# Shaping a minibinder against a Dyadobacter response regulator

The target is a two-component response regulator from Dyadobacter, possibly just one domain of it: MANQFKVLVVDDDPDDQLLIEEAFQTGEMHCEMQFASDGRQALSILDKGESYIPDLIVLDLNMPGMNGFEVLSQLQATDLFPRIPVVVLTTSSEADYIDKSYDLGAKSFIVKPKSFRELENIANNLKVYWFKTVSLARIPFQAK

The starting binder has 93 residues: VFYFLSGSFSREEVERELAQLKHGDRLVARFPELKDYSDDPEEFADNMLGVSAEILEDGNERAERGEDEDFSQLMMRFAIRLYVGAQRLLAAQ

Predicted starting complex, target first:
Amino acid sequence: MANQFKVLVVDDDPDDQLLIEEAFQTGEMHCEMQFASDGRQALSILDKGESYIPDLIVLDLNMPGMNGFEVLSQLQATDLFPRIPVVVLTTSSEADYIDKSYDLGAKSFIVKPKSFRELENIANNLKVYWFKTVSLARIPFQAK
Amino acid sequence: VFYFLSGSFSREEVERELAQLKHGDRLVARFPELKDYSDDPEEFADNMLGVSAEILEDGNERAERGEDEDFSQLMMRFAIRLYVGAQRLLAAQ
């Protein structure tokens, strides 16, 4: 795997984790990927500070225990993680969920597609937009 | 969690997964190559890569047409597990 861009995927379904991983690794741009199966695990990974700083977080809302809205709220409370884009990727399409996600700082809201081919297209669009098109914010631990 | 770890990807593991799947018999009927095993692990893995691509394409087409959602989701998920397991075995050679 290339060591350039880092993606943290937060999703409790191991099949969805695997599908997302494979979708992100297709095409020309490869990512370093890490996975969390629930919100507490995701926050524990992020609490490592300089040891692990993702460039993009892909977040499912529907998880047992600490759900994705609670993760978004916790990330908003830190100085570091408002700078890291969080993209919601979830099965839910209700307007309340969409609005709430944006209110809590999500940068986009995507409904999980029905086919793997569509998931590959979504992953490629995310890689192109976040890693080639826009500038990512400077992370404070790297400022000198 | 790993589904088919490099050290555990085998004919027995593929057979076990197929027996546990709700539509495993239907999957084998459509793709009989799933039961056509080589004694050579590398050749087995190559064959599984090939059939995984066929399963994935069929599953994508069914899902995009909105047909048989349970089976199409099973097909794509199994295909990717099969692909990853076979790829990891070949990479370990």

The site joins two stretches of the target. One runs from Asp13 to Glu22 and mixes acidic residues with Pro14, Leu18 and Leu19. The other comprises Lys114, Ser115, Phe116, Arg117 and Glu118. The binder faces them mainly with helices 3 and 4.

None of these binders has been made or tested; all structures and binding effects are computed. Each candidate is compared with the reference, the best design so far, which is initially the starting binder. Mutations always refer to the binder.

## The rim and the polar contacts

The first candidate carries Y3V and E61F. Tyr3 grazes the target's Pro14, while Glu61 has no stable partner. Predicted binding is reduced. Neither new residue makes a lasting contact, and the contacts offer little explanation for the loss.

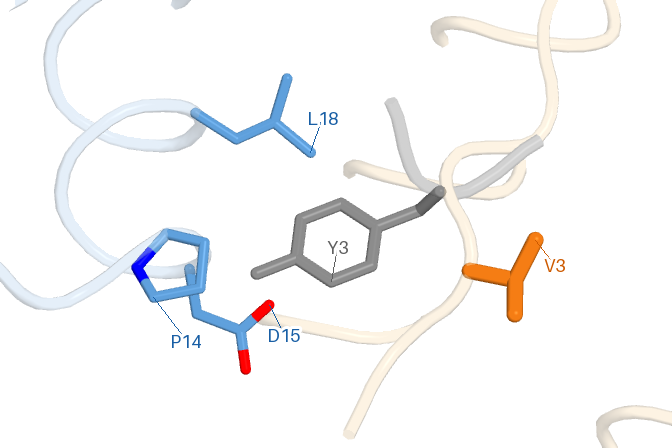
Y3V near target Pro14, Asp15 and Leu18, with the old side chain gray, the new one orange and target residues blue. Dashes in these pictures mark polar contacts in a single prediction; the text goes by what most predictions agree on, which may be fewer bonds.

Next come Q73V and Y83P. Gln73 hydrogen-bonds to the backbone of target Lys114, and Tyr83 brushes target Glu22. The pair is computed to be highly unfavorable, leaving no reliable model of the complex. Valine's side chain cannot hydrogen-bond, and proline may distort helix 4; either could be responsible.

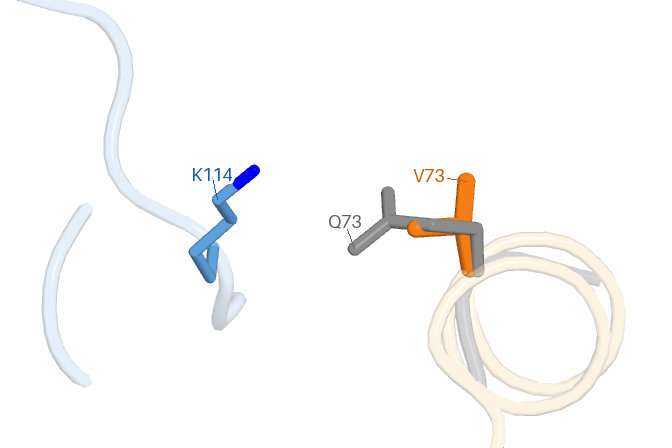
Q73V beside target Lys114, overlaid on the reference pose.

Y3H, E64Y and R81Y arrive together. Tyr3 lies at the rim by target Pro14. Glu64 hydrogen-bonds to target Ser115 and forms a salt bridge with Arg117, while Arg81 pairs with target Asp15 and rests on Leu18. Predicted binding is greatly reduced, and the binder's placement becomes uncertain. Removing two salt bridges at once is a plausible cause.

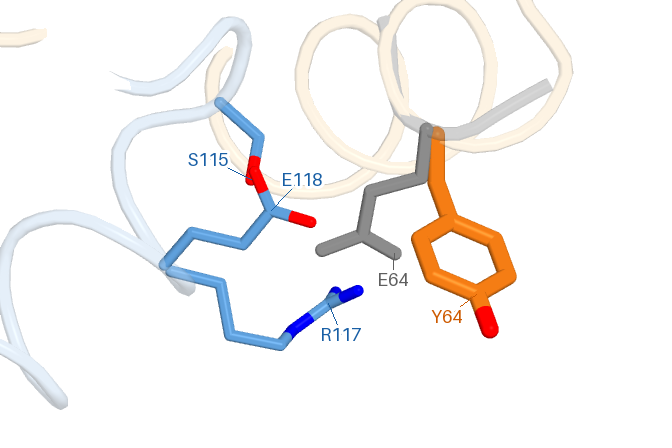
E64Y with target Ser115, Arg117 and Glu118, overlaid on the reference pose.

Another candidate combines E57R and R77Q. Glu57 only skims target Arg117, whereas Arg77 forms salt bridges with target Asp13, Asp15 and Asp16 and packs against Leu19. The result is computed to be strongly unfavorable, with no dependable pose. Neutral glutamine cannot balance the acidic cluster, and Arg57 may repel Arg117.

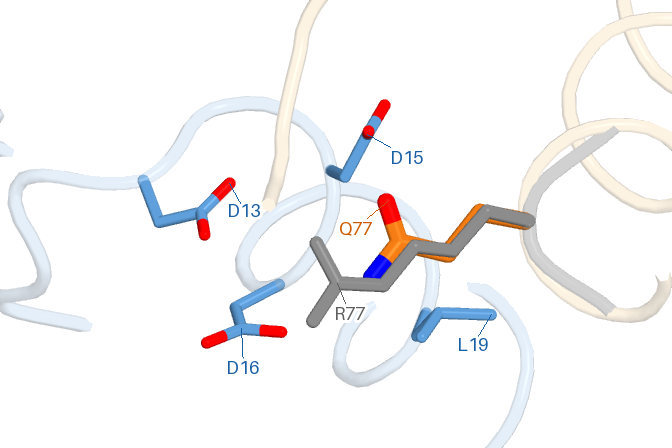
R77Q facing target Asp13, Asp15, Asp16 and Leu19, overlaid on the reference pose.

L56G and R77W alter both Leu56, which packs against target Phe116, and the arginine at the aspartate cluster. Predicted binding falls steeply. No convincing complex emerges, perhaps because glycine removes packing and loosens the helix while tryptophan puts uncharged bulk among the acids.

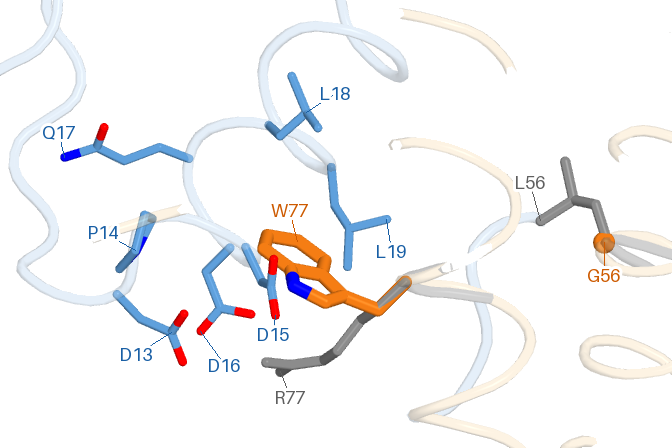
R77W and L56G, overlaid on the reference pose, with target Asp13 through Leu19.

E57H and E64D change the binder's two glutamates near target Arg117, of which Glu64 also bonds to Ser115. Predicted binding is much reduced. His57 finds no steady partner. Asp64 keeps the salt bridge but loses Ser115, and binder Glu69 now leans on target Lys114. Aspartate is one carbon shorter than glutamate, so reach may matter here as well as charge.

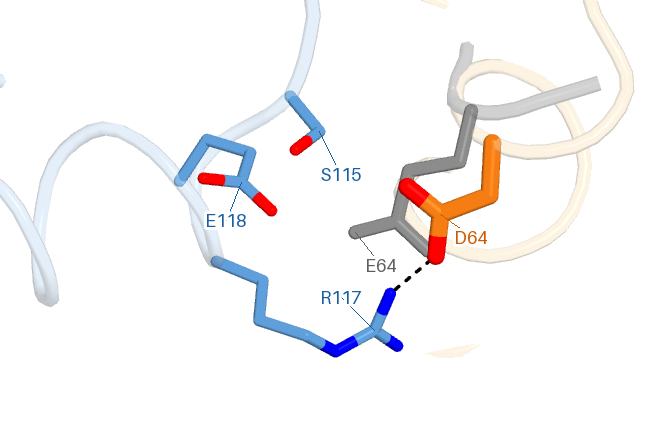
E64D with target Ser115, Arg117 and Glu118.

## Around Phe116 and its neighbors

The following candidate has L56F, E61Y and R81L. Leu56 touches target Phe116, Glu61 has no regular contact, and Arg81 meets target Asp15 and Leu18. Together they are computed to be very unfavorable, and the pose is unresolved. Phenylalanine may crowd Phe116, and leucine cannot form a salt bridge with Asp15.

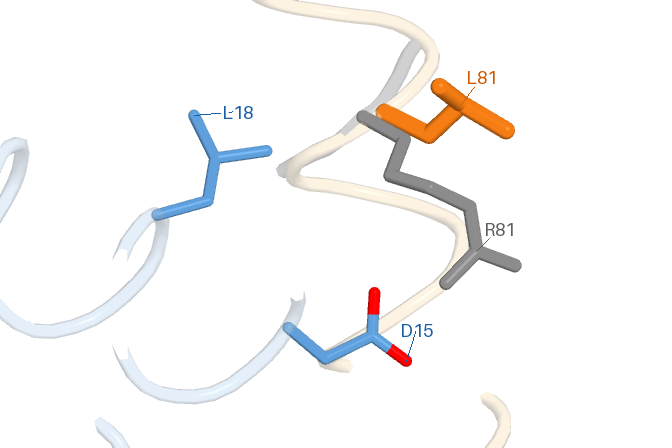
R81L near target Asp15 and Leu18, overlaid on the reference pose.

E57Q accompanies M76T and I80V. Glu57 grazes target Arg117, Met76 lies on target Ser115 and Phe116, and Ile80 packs among target Leu18, Leu19, Glu22 and Phe116. Predicted binding drops sharply, without a trustworthy pose. Shrinking two neighboring side chains may leave the hydrophobic center underfilled.

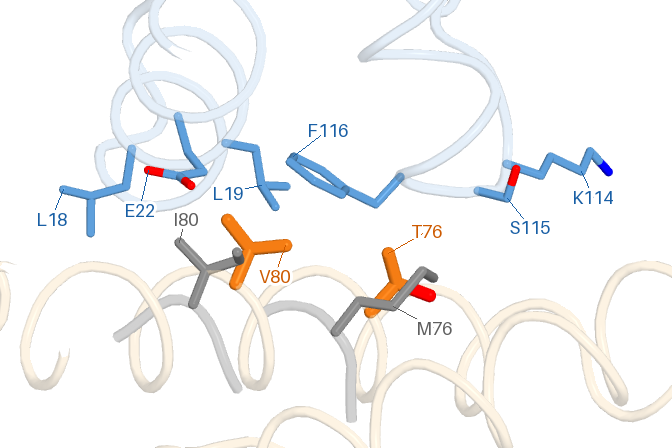
I80V and M76T with target Leu18, Leu19, Glu22 and Lys114 through Phe116.

E64N and Q73M replace the residues that hydrogen-bond to target Ser115 and the Lys114 backbone. The combination is computed to be highly unfavorable, and no clear binding arrangement results. Asparagine lacks the charge to pair with target Arg117, while methionine cannot stand in for glutamine's amide, so both may contribute.

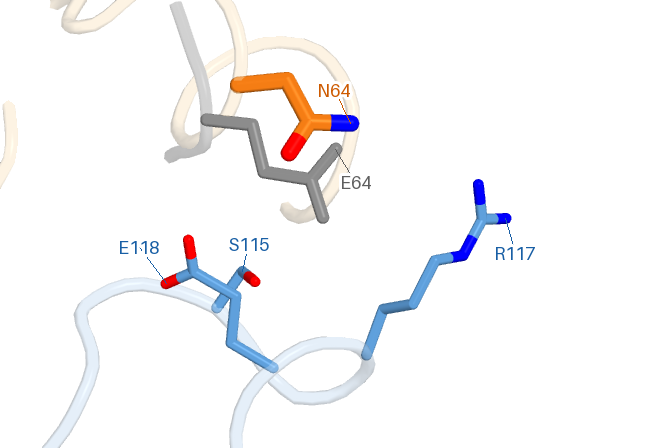
E64N beside target Ser115, Arg117 and Glu118.

Now consider N60D and M76I. Asn60 hydrogen-bonds to the backbone of target Phe116 and Arg117 and packs on Arg117; Met76 covers target Ser115 and Phe116. Predicted binding is improved, and this candidate becomes the reference. Asp60 retains the backbone bonds and extends its packing to Ser115 and Phe116. Ile76 only lightly touches target Leu19 and Lys114 through Phe116. A carboxylate may suit those backbone NH groups better than an amide does, but the two mutations are not tested separately.

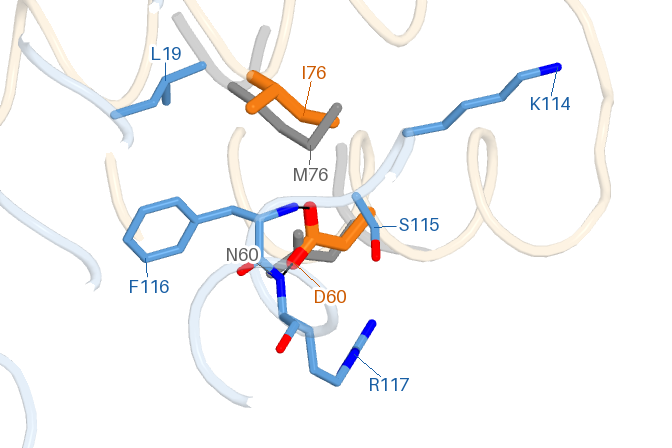
N60D and M76I with target Leu19 and Lys114 through Arg117.

A63T, E64L and E69I are added to this reference. Ala63 packs on target Lys114 and Ser115, and Glu69 pairs with Lys114. Glu64 holds target Ser115 and Arg117, though it lies near the like-charged Glu118. Predicted binding is reduced. Thr63 keeps alanine's contacts, Leu64 packs on Ser115, Arg117 and Glu118, and Ile69 scarcely reaches Lys114. Helix 4 gains some packing, although Ile80 loses target Phe116. The added packing apparently fails to repay two salt bridges and a hydrogen bond.

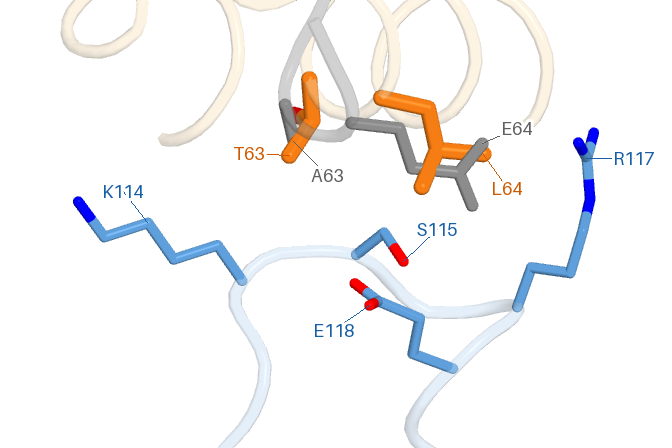
E64L and A63T with target Lys114, Ser115, Arg117 and Glu118.

## The helix 4 face and the periphery

The next set is D25P, I80M and L89F. Binder Asp25 and Leu89 make no sustained target contact, while Ile80 now packs on target Leu18, Leu19 and Phe116. The set is computed to be favorable, and all three mutations enter the reference. Met80 keeps those partners and also reaches target Glu22. Its longer, flexible chain may fill the space better, though Pro25 and Phe89, still without target contacts, could act through the binder's fold.

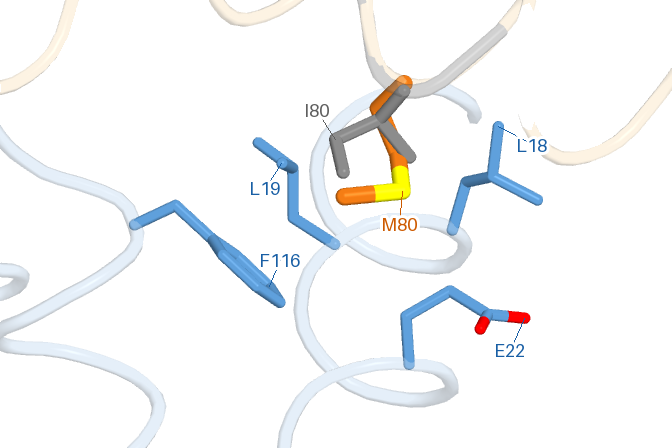
I80M among target Leu18, Leu19, Glu22 and Phe116.

E64H, R77E and V84M affect the glutamate at target Ser115 and Arg117, the arginine at the target aspartates, and a valine resting on target Leu18 and Glu22. Predicted binding is severely reduced, with no credible pose. Placing Glu77 against three acids is a likely cause, although the other mutations may add to it.

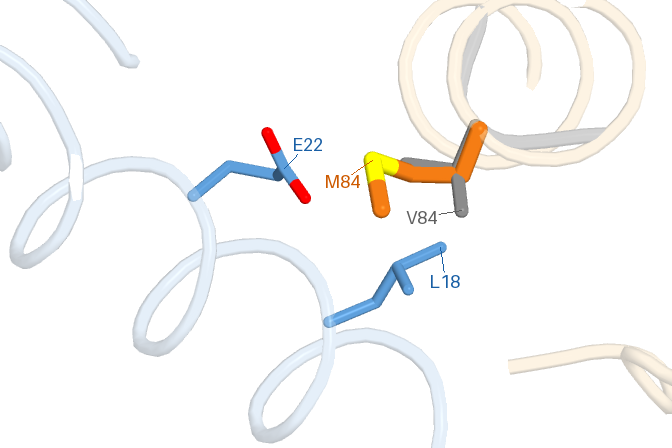
V84M near target Leu18 and Glu22, overlaid on the reference pose.

A63V, I76V and R81K follow. Ala63 contacts target Lys114 and Ser115, Ile76 now packs on target Leu19, and Arg81 meets target Asp15 and Leu18. These are computed to be strongly unfavorable. Val63 and Lys81 keep the same partners, but Val76 only brushes Leu19 and Phe116, and binder Asp60 loses its packing on Ser115. Looser packing may contribute, yet such modest shifts hardly explain so large a loss.

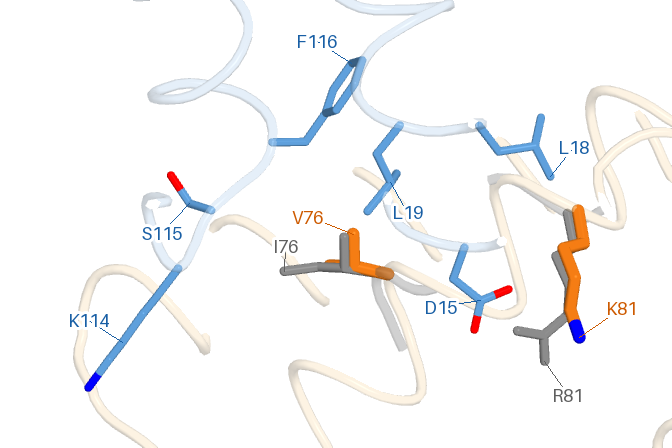
R81K and I76V with target Asp15, Leu18, Leu19 and Lys114 through Phe116.

V1Q and F71L replace two residues with no steady target contact. Predicted binding is essentially unchanged, so the reference stays. Neither replacement engages the target, which probably explains the tolerance.

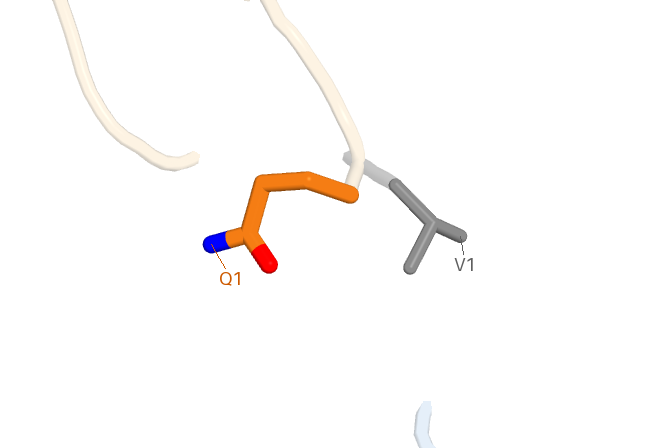
V1Q, with no target residue near enough to draw.

With L56Y and Q73K, the residues replaced are the leucine on target Phe116 and the glutamine bonded to the target's Lys114 backbone. Predicted binding is greatly reduced, and the complex cannot be placed with confidence. Tyrosine may be too bulky, and Lys73 may be repelled by Lys114.

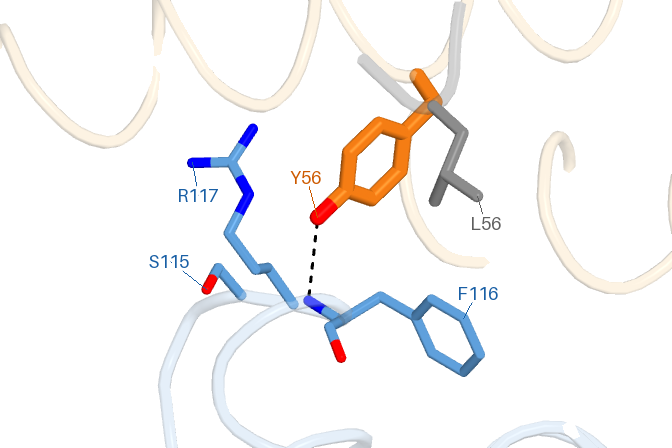
L56Y with target Ser115, Phe116 and Arg117, overlaid on the reference pose.

Another candidate brings F2S, Q20R and N47Q. Of the old binder residues, only Phe2 has a stable contact, on target Pro14. The computed effect is about neutral, and the reference is retained. Ser2 just grazes Pro14 and the other two still lack partners, suggesting that this rim contact contributes little.

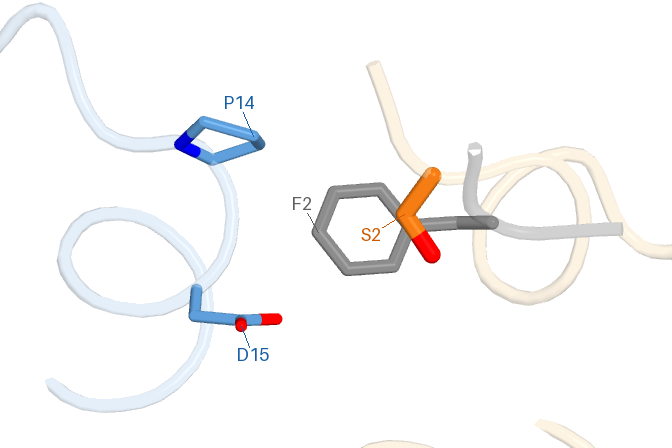
F2S near target Pro14 and Asp15.

F2L, L56I and R77K change the residues facing target Pro14, Phe116 and the aspartate cluster, respectively. Predicted binding is about unchanged, and the mutations are not kept. Leu2 and Ile56 preserve the packing. Lys77 forms salt bridges with Asp13 and Asp16, no longer with Asp15, and packs on Asp15 and Leu19. Similar size at 56 and positive charge at 77 appear sufficient.

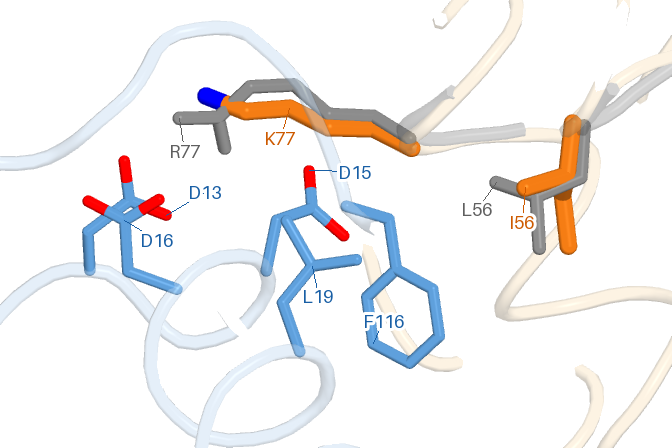
R77K and L56I with target Asp13, Asp15, Asp16, Leu19 and Phe116.

## The whole interface

The best design carries D25P, N60D, M76I, I80M and L89F: VFYFLSGSFSREEVERELAQLKHGPRLVARFPELKDYSDDPEEFADNMLGVSAEILEDGDERAERGEDEDFSQLMIRFAMRLYVGAQRFLAAQ

Its interface is modelled with confidence, and its predicted binding is far better than that of the starting binder.

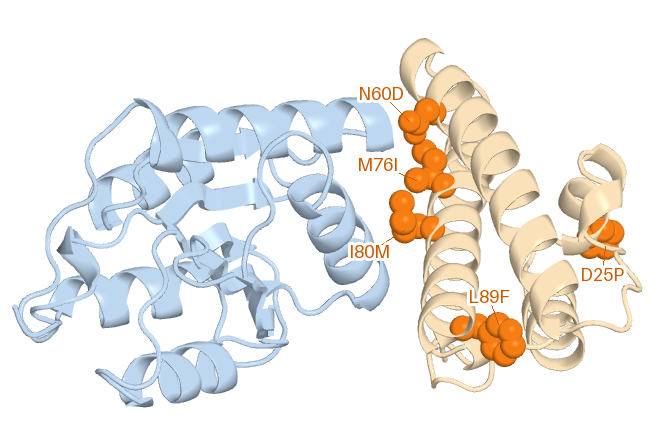
The final complex, with the target pale blue, the binder pale orange and side chains that differ from the start as orange spheres.

Because mutations come in groups, preferences at single positions remain inferences. At the hydrophobic center, the predictions favor leucine or isoleucine at binder position 56 against target Phe116, Ile76 against Leu19, and Met80 spanning Leu18, Leu19, Glu22 and Phe116. Binder Val84 extends this packing over Leu18 and Glu22.

Around that center, they favor complementary charges. The target's aspartates call for arginine or lysine at 77, supported by Arg81, and binder Arg88 pairs with target Glu21. Along the target's Lys114 to Arg117, the favored binder residues are a small Ala63, Asp60 and Gln73 for backbone hydrogen bonds, Glu69 for Lys114, and full-length Glu64 for Ser115 and Arg117.

The predictions argue against neutral or acidic residues at 77, replacing Glu64, Gln73 or Arg81, glycine or aromatic rings at 56, valine or threonine at 76, valine at 80, and proline at 83 within helix 4.